User: How does this starting design, a 90-residue minibinder, sit on its target, a protein tyrosine phosphatase?

Target: MFEIMTVCTGNICRSPLAEVLLRARLADLDVRVHSAGTQGLDAAPMTSEAQRLAVEFGARVEDAGDHRSRFLTERDLVSPDLILALSREHRRRIIDMAPARMRRTFTAREFARLAVELSDAEIRDAATEGGDDQPARLRAAVAAVAGLRGMIPPPADAADDDVIDPYRRSWETYQLSASQLLPGVDQVVRVLGLAAAR

Starting design: MSEEERRRLEPLLVELQRELFGEYGLDEDVDIEEFISRVKRVMGVTGELSRSQRRRVRILIRLYQRWRRAGKAAEYARQAARFLIDIFSE

The predicted pose of the binder on its target:
């Protein structure tokens, strides 16, 4: 089982949107997706705007409607094979809580920025280190993305690694937030899909 | 990275950047084994690279060649050199 954790502040807008989109798009793989928040309310639903975006972009209605927010704990960070922070602040909080998870932790926009630099063939080649074991193949492909950190320069504006927080903002801000998030979702799906294919 | 460690790495960074641009630079048909040998010589290391190290060298070569064709090689040369040091120091 390959495990993905998405993390934002409240766990009602950004991270649950990423979670339900990844779950829907990775349904054919041996992948489990969770989300949590660094602060905020416990057991709160996704905002109606985030649920609308989730359905619009192909998530299951039930998953979006059934989501309940939860606090991120150190225990939550022990098992994930991939941790997607929605901002640099979330990434910093994760690394402060679990320094050993640094190589598995990306902002969603960072993951996209790194993954686009790998060709399909390079991703498939990296996955061969996992042999016939799908979770091991997925881990090897993510490790190849992580291995580009330090070689690929950071964005000129560091904020370009953040997904804007849409909570209590306009519908247009929710749309902007989703547009910033989706490339990360798309690249995770691409990388894992290529790694799973033999 | 300490000031002393930075001082030790700077000559290697300069020399590796020269290898990327020099007579044996990363041309389209670069021989990866010849390139690995050149880097080993610059760094003064011996030993065989693992499969993972070799894969990362191949990826770096391809990415650098793409940047070179795009006219961006000088912009990324130092970062590429630092990446080589990391690979060969594992």
């Amino acid at each position: 089982m390959f495990e993905i954790m998405t993390v934002c502040t409240g766990n009602i807008c950004r991270s649950p949107l990423a979670e339900v989109l990844l779950r829907a798009r990775l349904a054919d793989l041996d992948v489990r997706v969770h989300s949590a928040g660094t602060q905020g309310l416990d057991a709160a639903p996704m905002t109606s705007e985030a649920q609308r975006l989730a359905v619009e972009f192909g998530a299951r209605v039930e998953d979006a409607g059934d989501h309940r927010s939860r606090f991120l704990t150190e225990r939550d960070l022990v098992s994930p094979d991939l941790i997607l922070a929605l901002s640099r602040e979330h990434r910093r909080r994760i690394i402060d809580m679990a320094p050993a998870r640094m190589r598995r932790t990306f902002t969603a926009r960072e993951f996209a920025r790194l993954a686009v630099e790998l060709s399909d063939a390079e991703i498939r080649d990296a996955a061969t280190e996992g042999g016939d074991d799908q979770p091991a193949r997925l881990r090897a492909a993510v490790a190849a993305v992580a291995g580009l950190r330090g070689m690929i320069p950071p964005p000129a504006d560091a904020a370009d690694d953040d997904v804007i927080d849409p909570y209590r903002r306009s519908w247009e801000t929710y749309q902007l937030s989703a547009s910033q998030l989706l490339p990360g979702v798309d690249q995770v799906v691409r990388v894992l899909g290529l790694a799973a294919a033999r | 990275m300490s000031e002393e460690e930075r001082r030790r790495l700077e000559p290697l960074l300069v020399e590796l950047q020269r290898e990327l641009f020099g007579e044996y630079g990363l041309d389209e048909d670069v021989d990866i084994e010849e390139f690995i040998s050149r880097v080993k010589r610059v760094m003064g290391v011996t030993g065989e690279l693992s499969r993972s190290q070799r894969r990362r060298v191949r990826i770096l070569i391809r990415l650098y060649q793409r940047w070179r064709r795009a006219g961006k090689a000088a912009e990324y040369a130092r970062q590429a050199a630092r990446f080589l040091i990391d690979i060969f120091s594992e």

Reply: Mainly through its third helix. Binder Ile59 rests against target Leu118, Glu122 and Leu148, while binder Leu60 and Leu63 meet target Met151. Around them, binder Arg55, Arg62 and Arg66 form salt bridges with target Glu129, Glu122 and Glu117, respectively. From the fourth helix, Tyr76 touches target Pro153 and Phe83 touches target Met151. All structures and mutation outcomes here are computed, not measured.

User: What is the binding outcome of changing binder Ile59 to Val?

Reply: Greatly improved binding is predicted. The shorter side chain keeps target Leu148, leaves Leu118 and Glu122, and meets Met151. Along the same helix, binder Arg51 gains a hydrogen bond to the backbone of target Asp125, binder Arg55 reaches target Leu118, and binder Arg56 reaches target Gly147, though binder Leu63 leaves Met151. Removing a methyl group may let the helix settle more snugly. This becomes the working design.

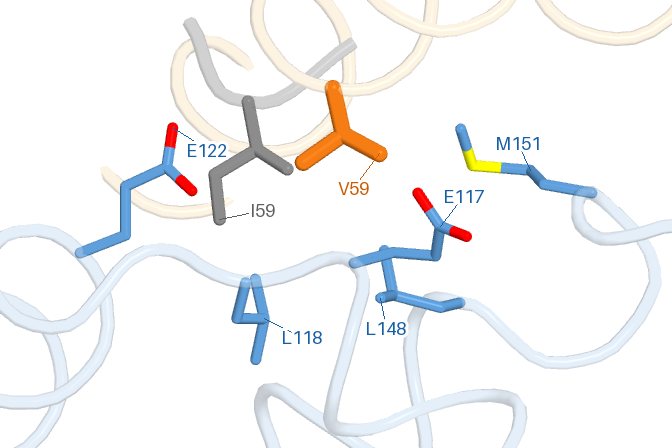
Binder Ile59 to Val, with the old side chain gray, the new one orange, and target residues including Leu118, Glu122, Leu148 and Met151 blue. The close-ups each come from a single predicted structure, whose polar contacts are dashed; some don't hold up in repeat predictions, and the text doesn't count them.

User: Does the Leu63 to Val variant outperform the working design?

Reply: No, they are predicted to perform alike. On the third helix, leucine touches target Glu117 and Ile152, whereas valine keeps only Ile152. Binder Gln79 gains a hydrogen bond to the backbone of target Gly150, which may offset the lost packing. Leu63 stays.

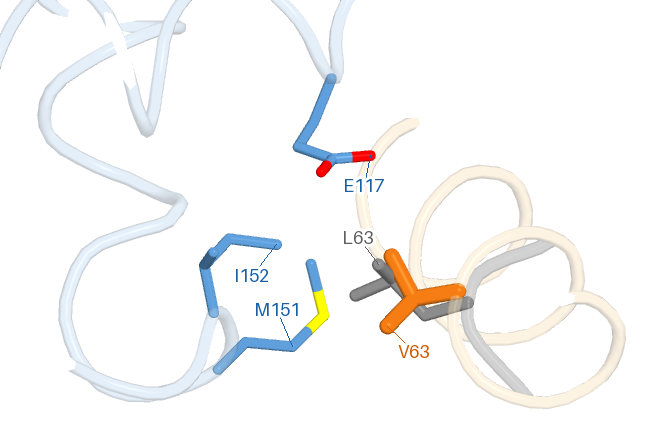
Binder Leu63 to Val, with target Glu117, Met151 and Ile152.

User: Would ordering Arg58 to Ala give me a better binder?

Reply: No, an equivalent binder is expected. Either side chain at this third-helix position only grazes target Glu122, so the arginine's charge seems to contribute little despite the nearby acid. The mutation is not kept.

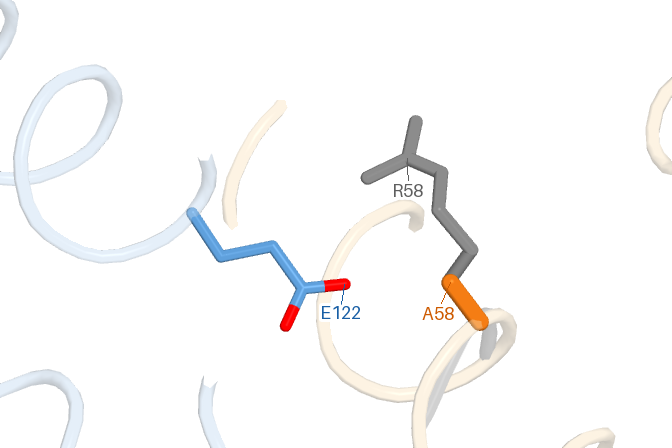
Binder Arg58 to Ala, with target Glu122.

User: Predict the consequence of Leu60 to Val for target engagement.

Reply: Weaker engagement is predicted. Both residues touch target Met151, but contacts shift along the helix: binder Val59 picks up target Leu118 and Glu122, while binder Arg55 loses Leu118. Leucine's longer reach toward the methionine may hold the helix in a better position. Leu60 stays.

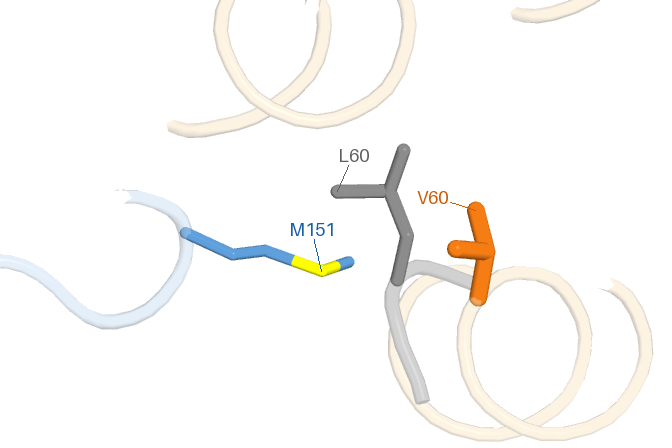
Binder Leu60 to Val, with target Met151.

User: Characterise the effect of Val59 to Tyr.

Reply: Predicted binding is severely impaired. Tyrosine lies against target Leu118, Glu122 and Leu148, as isoleucine does, and misses Met151. Binder Arg51 also loses its links to target Asp125 and Thr128. Both larger residues fare far worse than valine, suggesting that bulk here keeps the helix from seating well. Val59 stays.

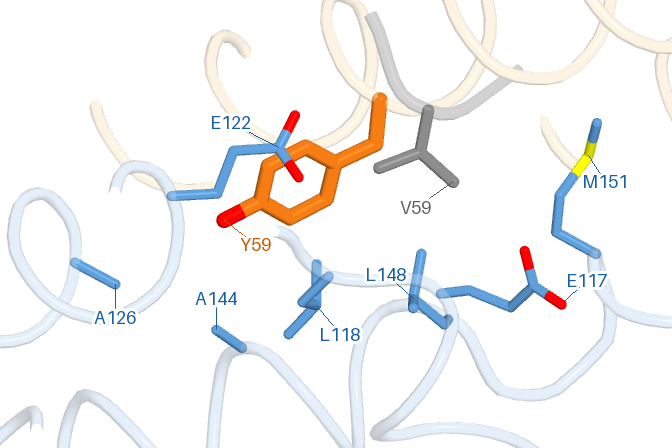
Binder Val59 to Tyr, with target residues including Leu118, Glu122, Leu148 and Met151.

User: Does Phe83 to Glu beat the working design at binding?

Reply: No, it is predicted to underperform. The ring on the fourth helix covers target Gly150 and Met151, while glutamate retains only Met151. A carboxylate is probably a poor partner for that nonpolar side chain, since shielding a charge from water is costly. The mutation is dropped.

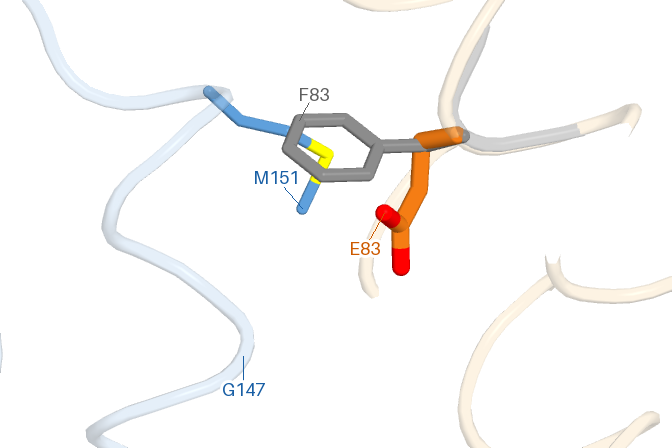
Binder Phe83 to Glu, with the old binder laid onto the new pose beside target Gly147 and Met151.

User: Would Trp67 to Met together with Phe83 to Ala give me a better binder?

Reply: Yes, a better one is predicted. Binder Met67, on the third helix, keeps tryptophan's contact with target Pro153, and binder Ala83 keeps target Met151 while giving up Gly150. New hydrogen bonds reach the backbone of this target loop, from binder Tyr76 to Met151 and from binder Gln79 to Gly150 and Ile152. Less bulk may let the fourth helix approach the loop, but this step cannot credit either mutation alone. Both enter the working design.

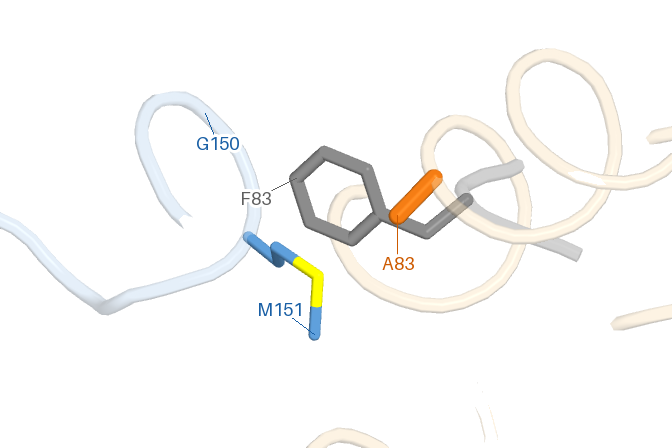
Binder Phe83 to Ala, with target Gly150 and Met151.

User: What would Ile32 to Ala plus Gln79 to Ile do to engagement?

Reply: The prediction is essentially no change. Position 32, on the binder's second helix, has no lasting target contact with either residue. Binder Ile79 trades glutamine's hydrogen bonds to the target loop for nonpolar contact with Met151, possibly an even exchange. Neither mutation is carried forward.

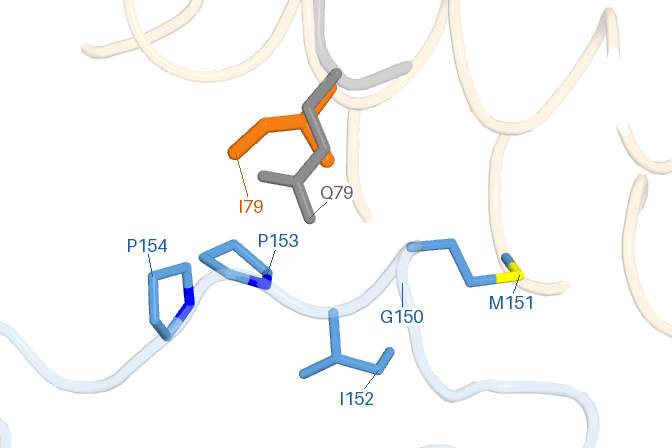
Binder Gln79 to Ile, with the target loop from Gly150 to Pro154.

User: How does binding fare with Arg55 to Glu and Arg66 to Tyr?

Reply: It is predicted to be greatly impaired. In the working design, Arg55 lies along target Leu118, Glu122 and Ala126 and pairs with Asp125, while binder Arg66 pairs with target Glu117. The variant cannot be placed reliably on the target, so its contacts are unknown. Removing positive charges and adding a negative one plausibly clashes with this acidic surface, though each mutation's share is unclear. Both arginines stay.

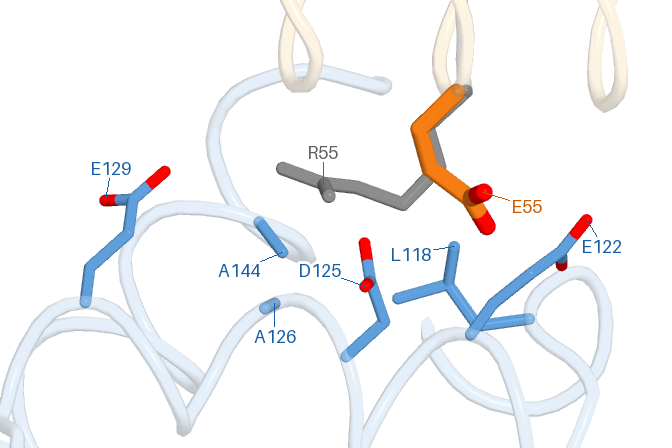
Binder Arg55 to Glu, with the variant laid onto the earlier design's pose near target Leu118, Glu122, Asp125 and Glu129.

User: Does a variant with Arg51 to Phe and Arg56 to His outperform the working design?

Reply: No, its modelled binding is weaker. Binder Arg51 forms a salt bridge with target Asp125 and a hydrogen bond with Thr128; phenylalanine can make neither and leans on target Glu129. Binder His56 preserves arginine's contacts with target Gly147 and Met151. That points toward position 51, although the mutations are not tested separately. Neither is kept.

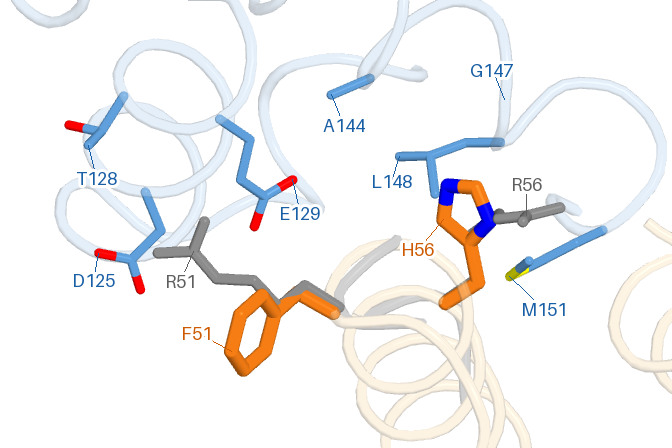
Binder Arg51 to Phe and Arg56 to His, with target residues including Asp125, Thr128, Glu129, Gly147 and Met151.

User: If I order Leu20 to Val, do I get a better binder?

Reply: Yes, according to the prediction. This position is on the binder's first helix, where neither residue makes sustained contact with the target. Binder Gln79 gains a contact with target Met151, but the contacts do not really explain the result, and the effect is presumably indirect. Val20 joins the working design.

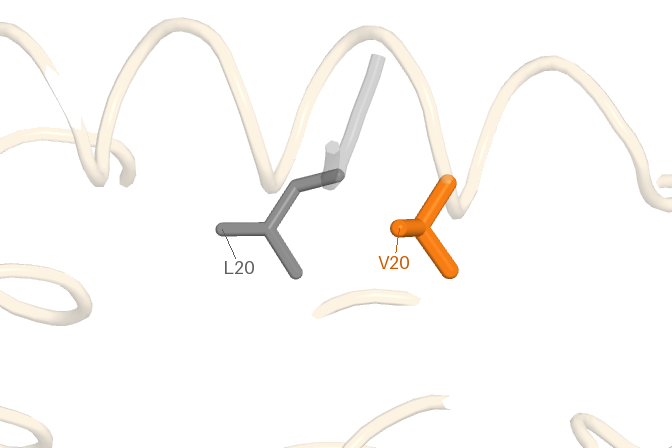
Binder Leu20 to Val, with the old binder laid onto the new pose and no target residue close enough to draw.

User: Predict how Arg62 to Ser affects engagement.

Reply: Engagement is expected to weaken. From the third helix, arginine donates a hydrogen bond to the backbone of target Glu117 and forms a salt bridge with Glu122. Serine, probably too short to reach, keeps no stable contact. Binder Arg58 picks up the Glu117 backbone, apparently without making up the loss. Arg62 stays.

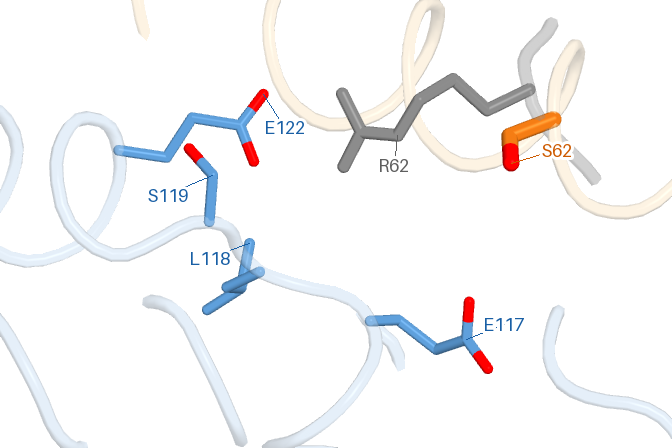
Binder Arg62 to Ser, with target Glu117, Leu118, Ser119 and Glu122.

User: What is the binding outcome of Val20 to Phe?

Reply: Computed binding is about unchanged. Phenylalanine also stays off the target, and binder Gln79 loses its contact with target Met151 at no evident cost. Since a large ring does about as well as valine, small size alone cannot explain valine's advantage over leucine. Val20 stays.

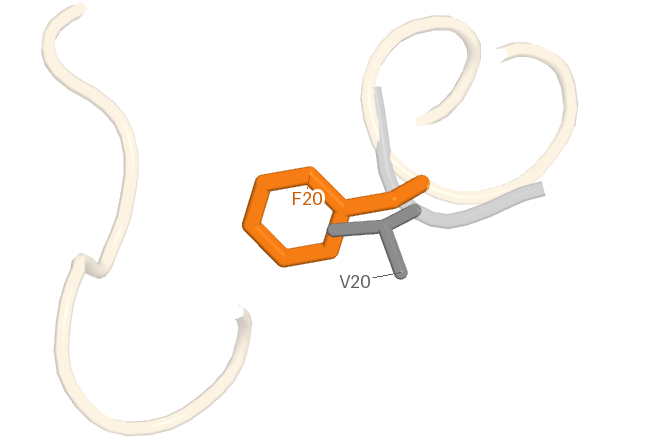
Binder Val20 to Phe, with no target residue near enough to show.

User: Does Arg56 to Thr with Gln79 to Tyr outperform the working design?

Reply: No, it is predicted to underperform by a wide margin. Binder Thr56 keeps target Met151 but loses Gly147. Binder Tyr79 gives up the hydrogen bonds to target Gly150 and Ile152 and the contact with Met151, lying against Pro153 and Pro154 instead. The pair may spoil the fit around this loop, with either or both responsible. Neither is kept.

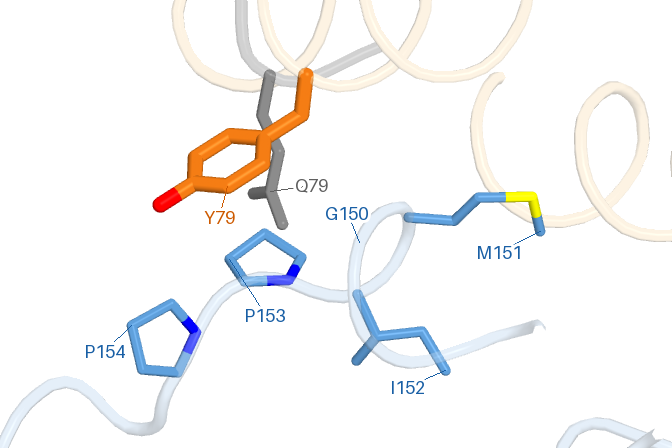
Binder Gln79 to Tyr, with target Gly150, Met151, Ile152, Pro153 and Pro154.

User: Would ordering Arg62 to Gln with Leu63 to Val improve on what I have?

Reply: No, the predicted binder is equivalent. Binder Gln62 loses the salt bridge to target Glu122, but keeps the hydrogen bond to the Glu117 backbone and also bonds to its side chain. Binder Val63 leaves target Glu117, Met151 and Ile152 for Pro153. Set beside the serine result, this suggests that polar reach matters more than charge at position 62, though the accompanying mutation clouds the comparison. The working design is unchanged.

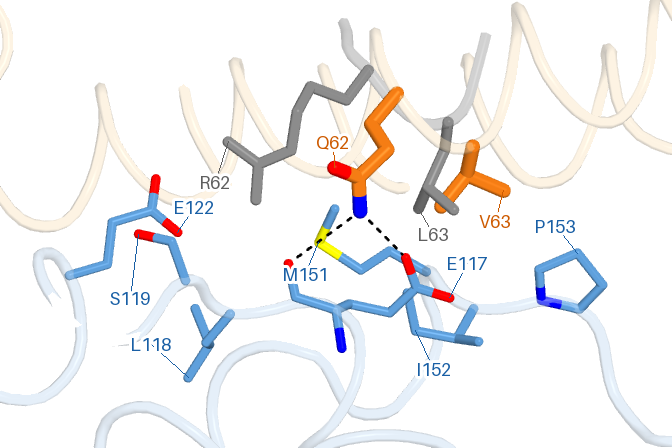
Binder Arg62 to Gln and Leu63 to Val, with target residues including Glu117, Glu122, Met151, Ile152 and Pro153.

User: What does Arg55 to Gln mean for target engagement?

Reply: The prediction is weaker engagement. Glutamine touches target Glu122 and hydrogen-bonds to its backbone, but loses arginine's salt bridge to target Asp125 and its contacts with Leu118 and Ala126. Arginine seems to supply both a useful charge and a long chain that lies across the target helix. Arg55 stays.

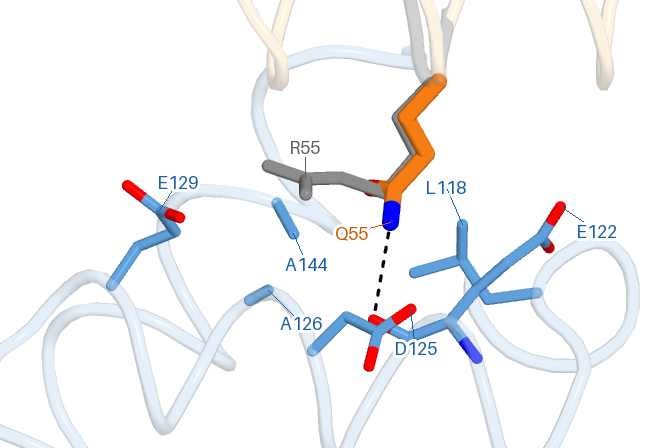
Binder Arg55 to Gln, with target residues including Leu118, Glu122, Asp125 and Ala126.

User: Which design is best overall?

Reply: The working design carrying Leu20 to Val, Ile59 to Val, Trp67 to Met and Phe83 to Ala. Its predicted binding is far better than the starting design's, and its interface is modelled with confidence.

Final design: MSEEERRRLEPLLVELQREVFGEYGLDEDVDIEEFISRVKRVMGVTGELSRSQRRRVRVLIRLYQRMRRAGKAAEYARQAARALIDIFSE

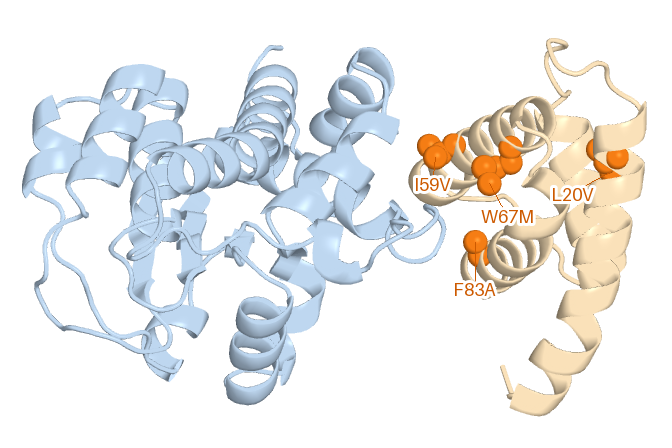
The whole final complex, with the target pale blue, the binder pale orange, and side chains that differ from the start as orange spheres.

User: What does this target want from a binder?

Reply: The predictions favor a closely fitted nonpolar centre over target Leu148 and Met151, with compact valine at binder position 59 and leucine at 60. Beside it, they favor long, positive side chains facing the target's acids: binder Arg51 and Arg55 at Asp125, Arg62 at Glu122 and Arg66 at Glu117. The evidence for 51 and 66 comes only from paired mutations, and glutamine serves at 62 alongside Val63.

At the target loop from Gly150 to Pro153, they favor binder Met67 and Ala83 together, with Tyr76 and Gln79 bonding to the loop's backbone, although isoleucine appears tolerated at 79. Binder positions 58 and 63 accept smaller residues.

They disfavor extra bulk at binder position 59, valine at 60, serine at 62, glutamate at 83, losing the arginine at 55, and combining Thr56 with Tyr79.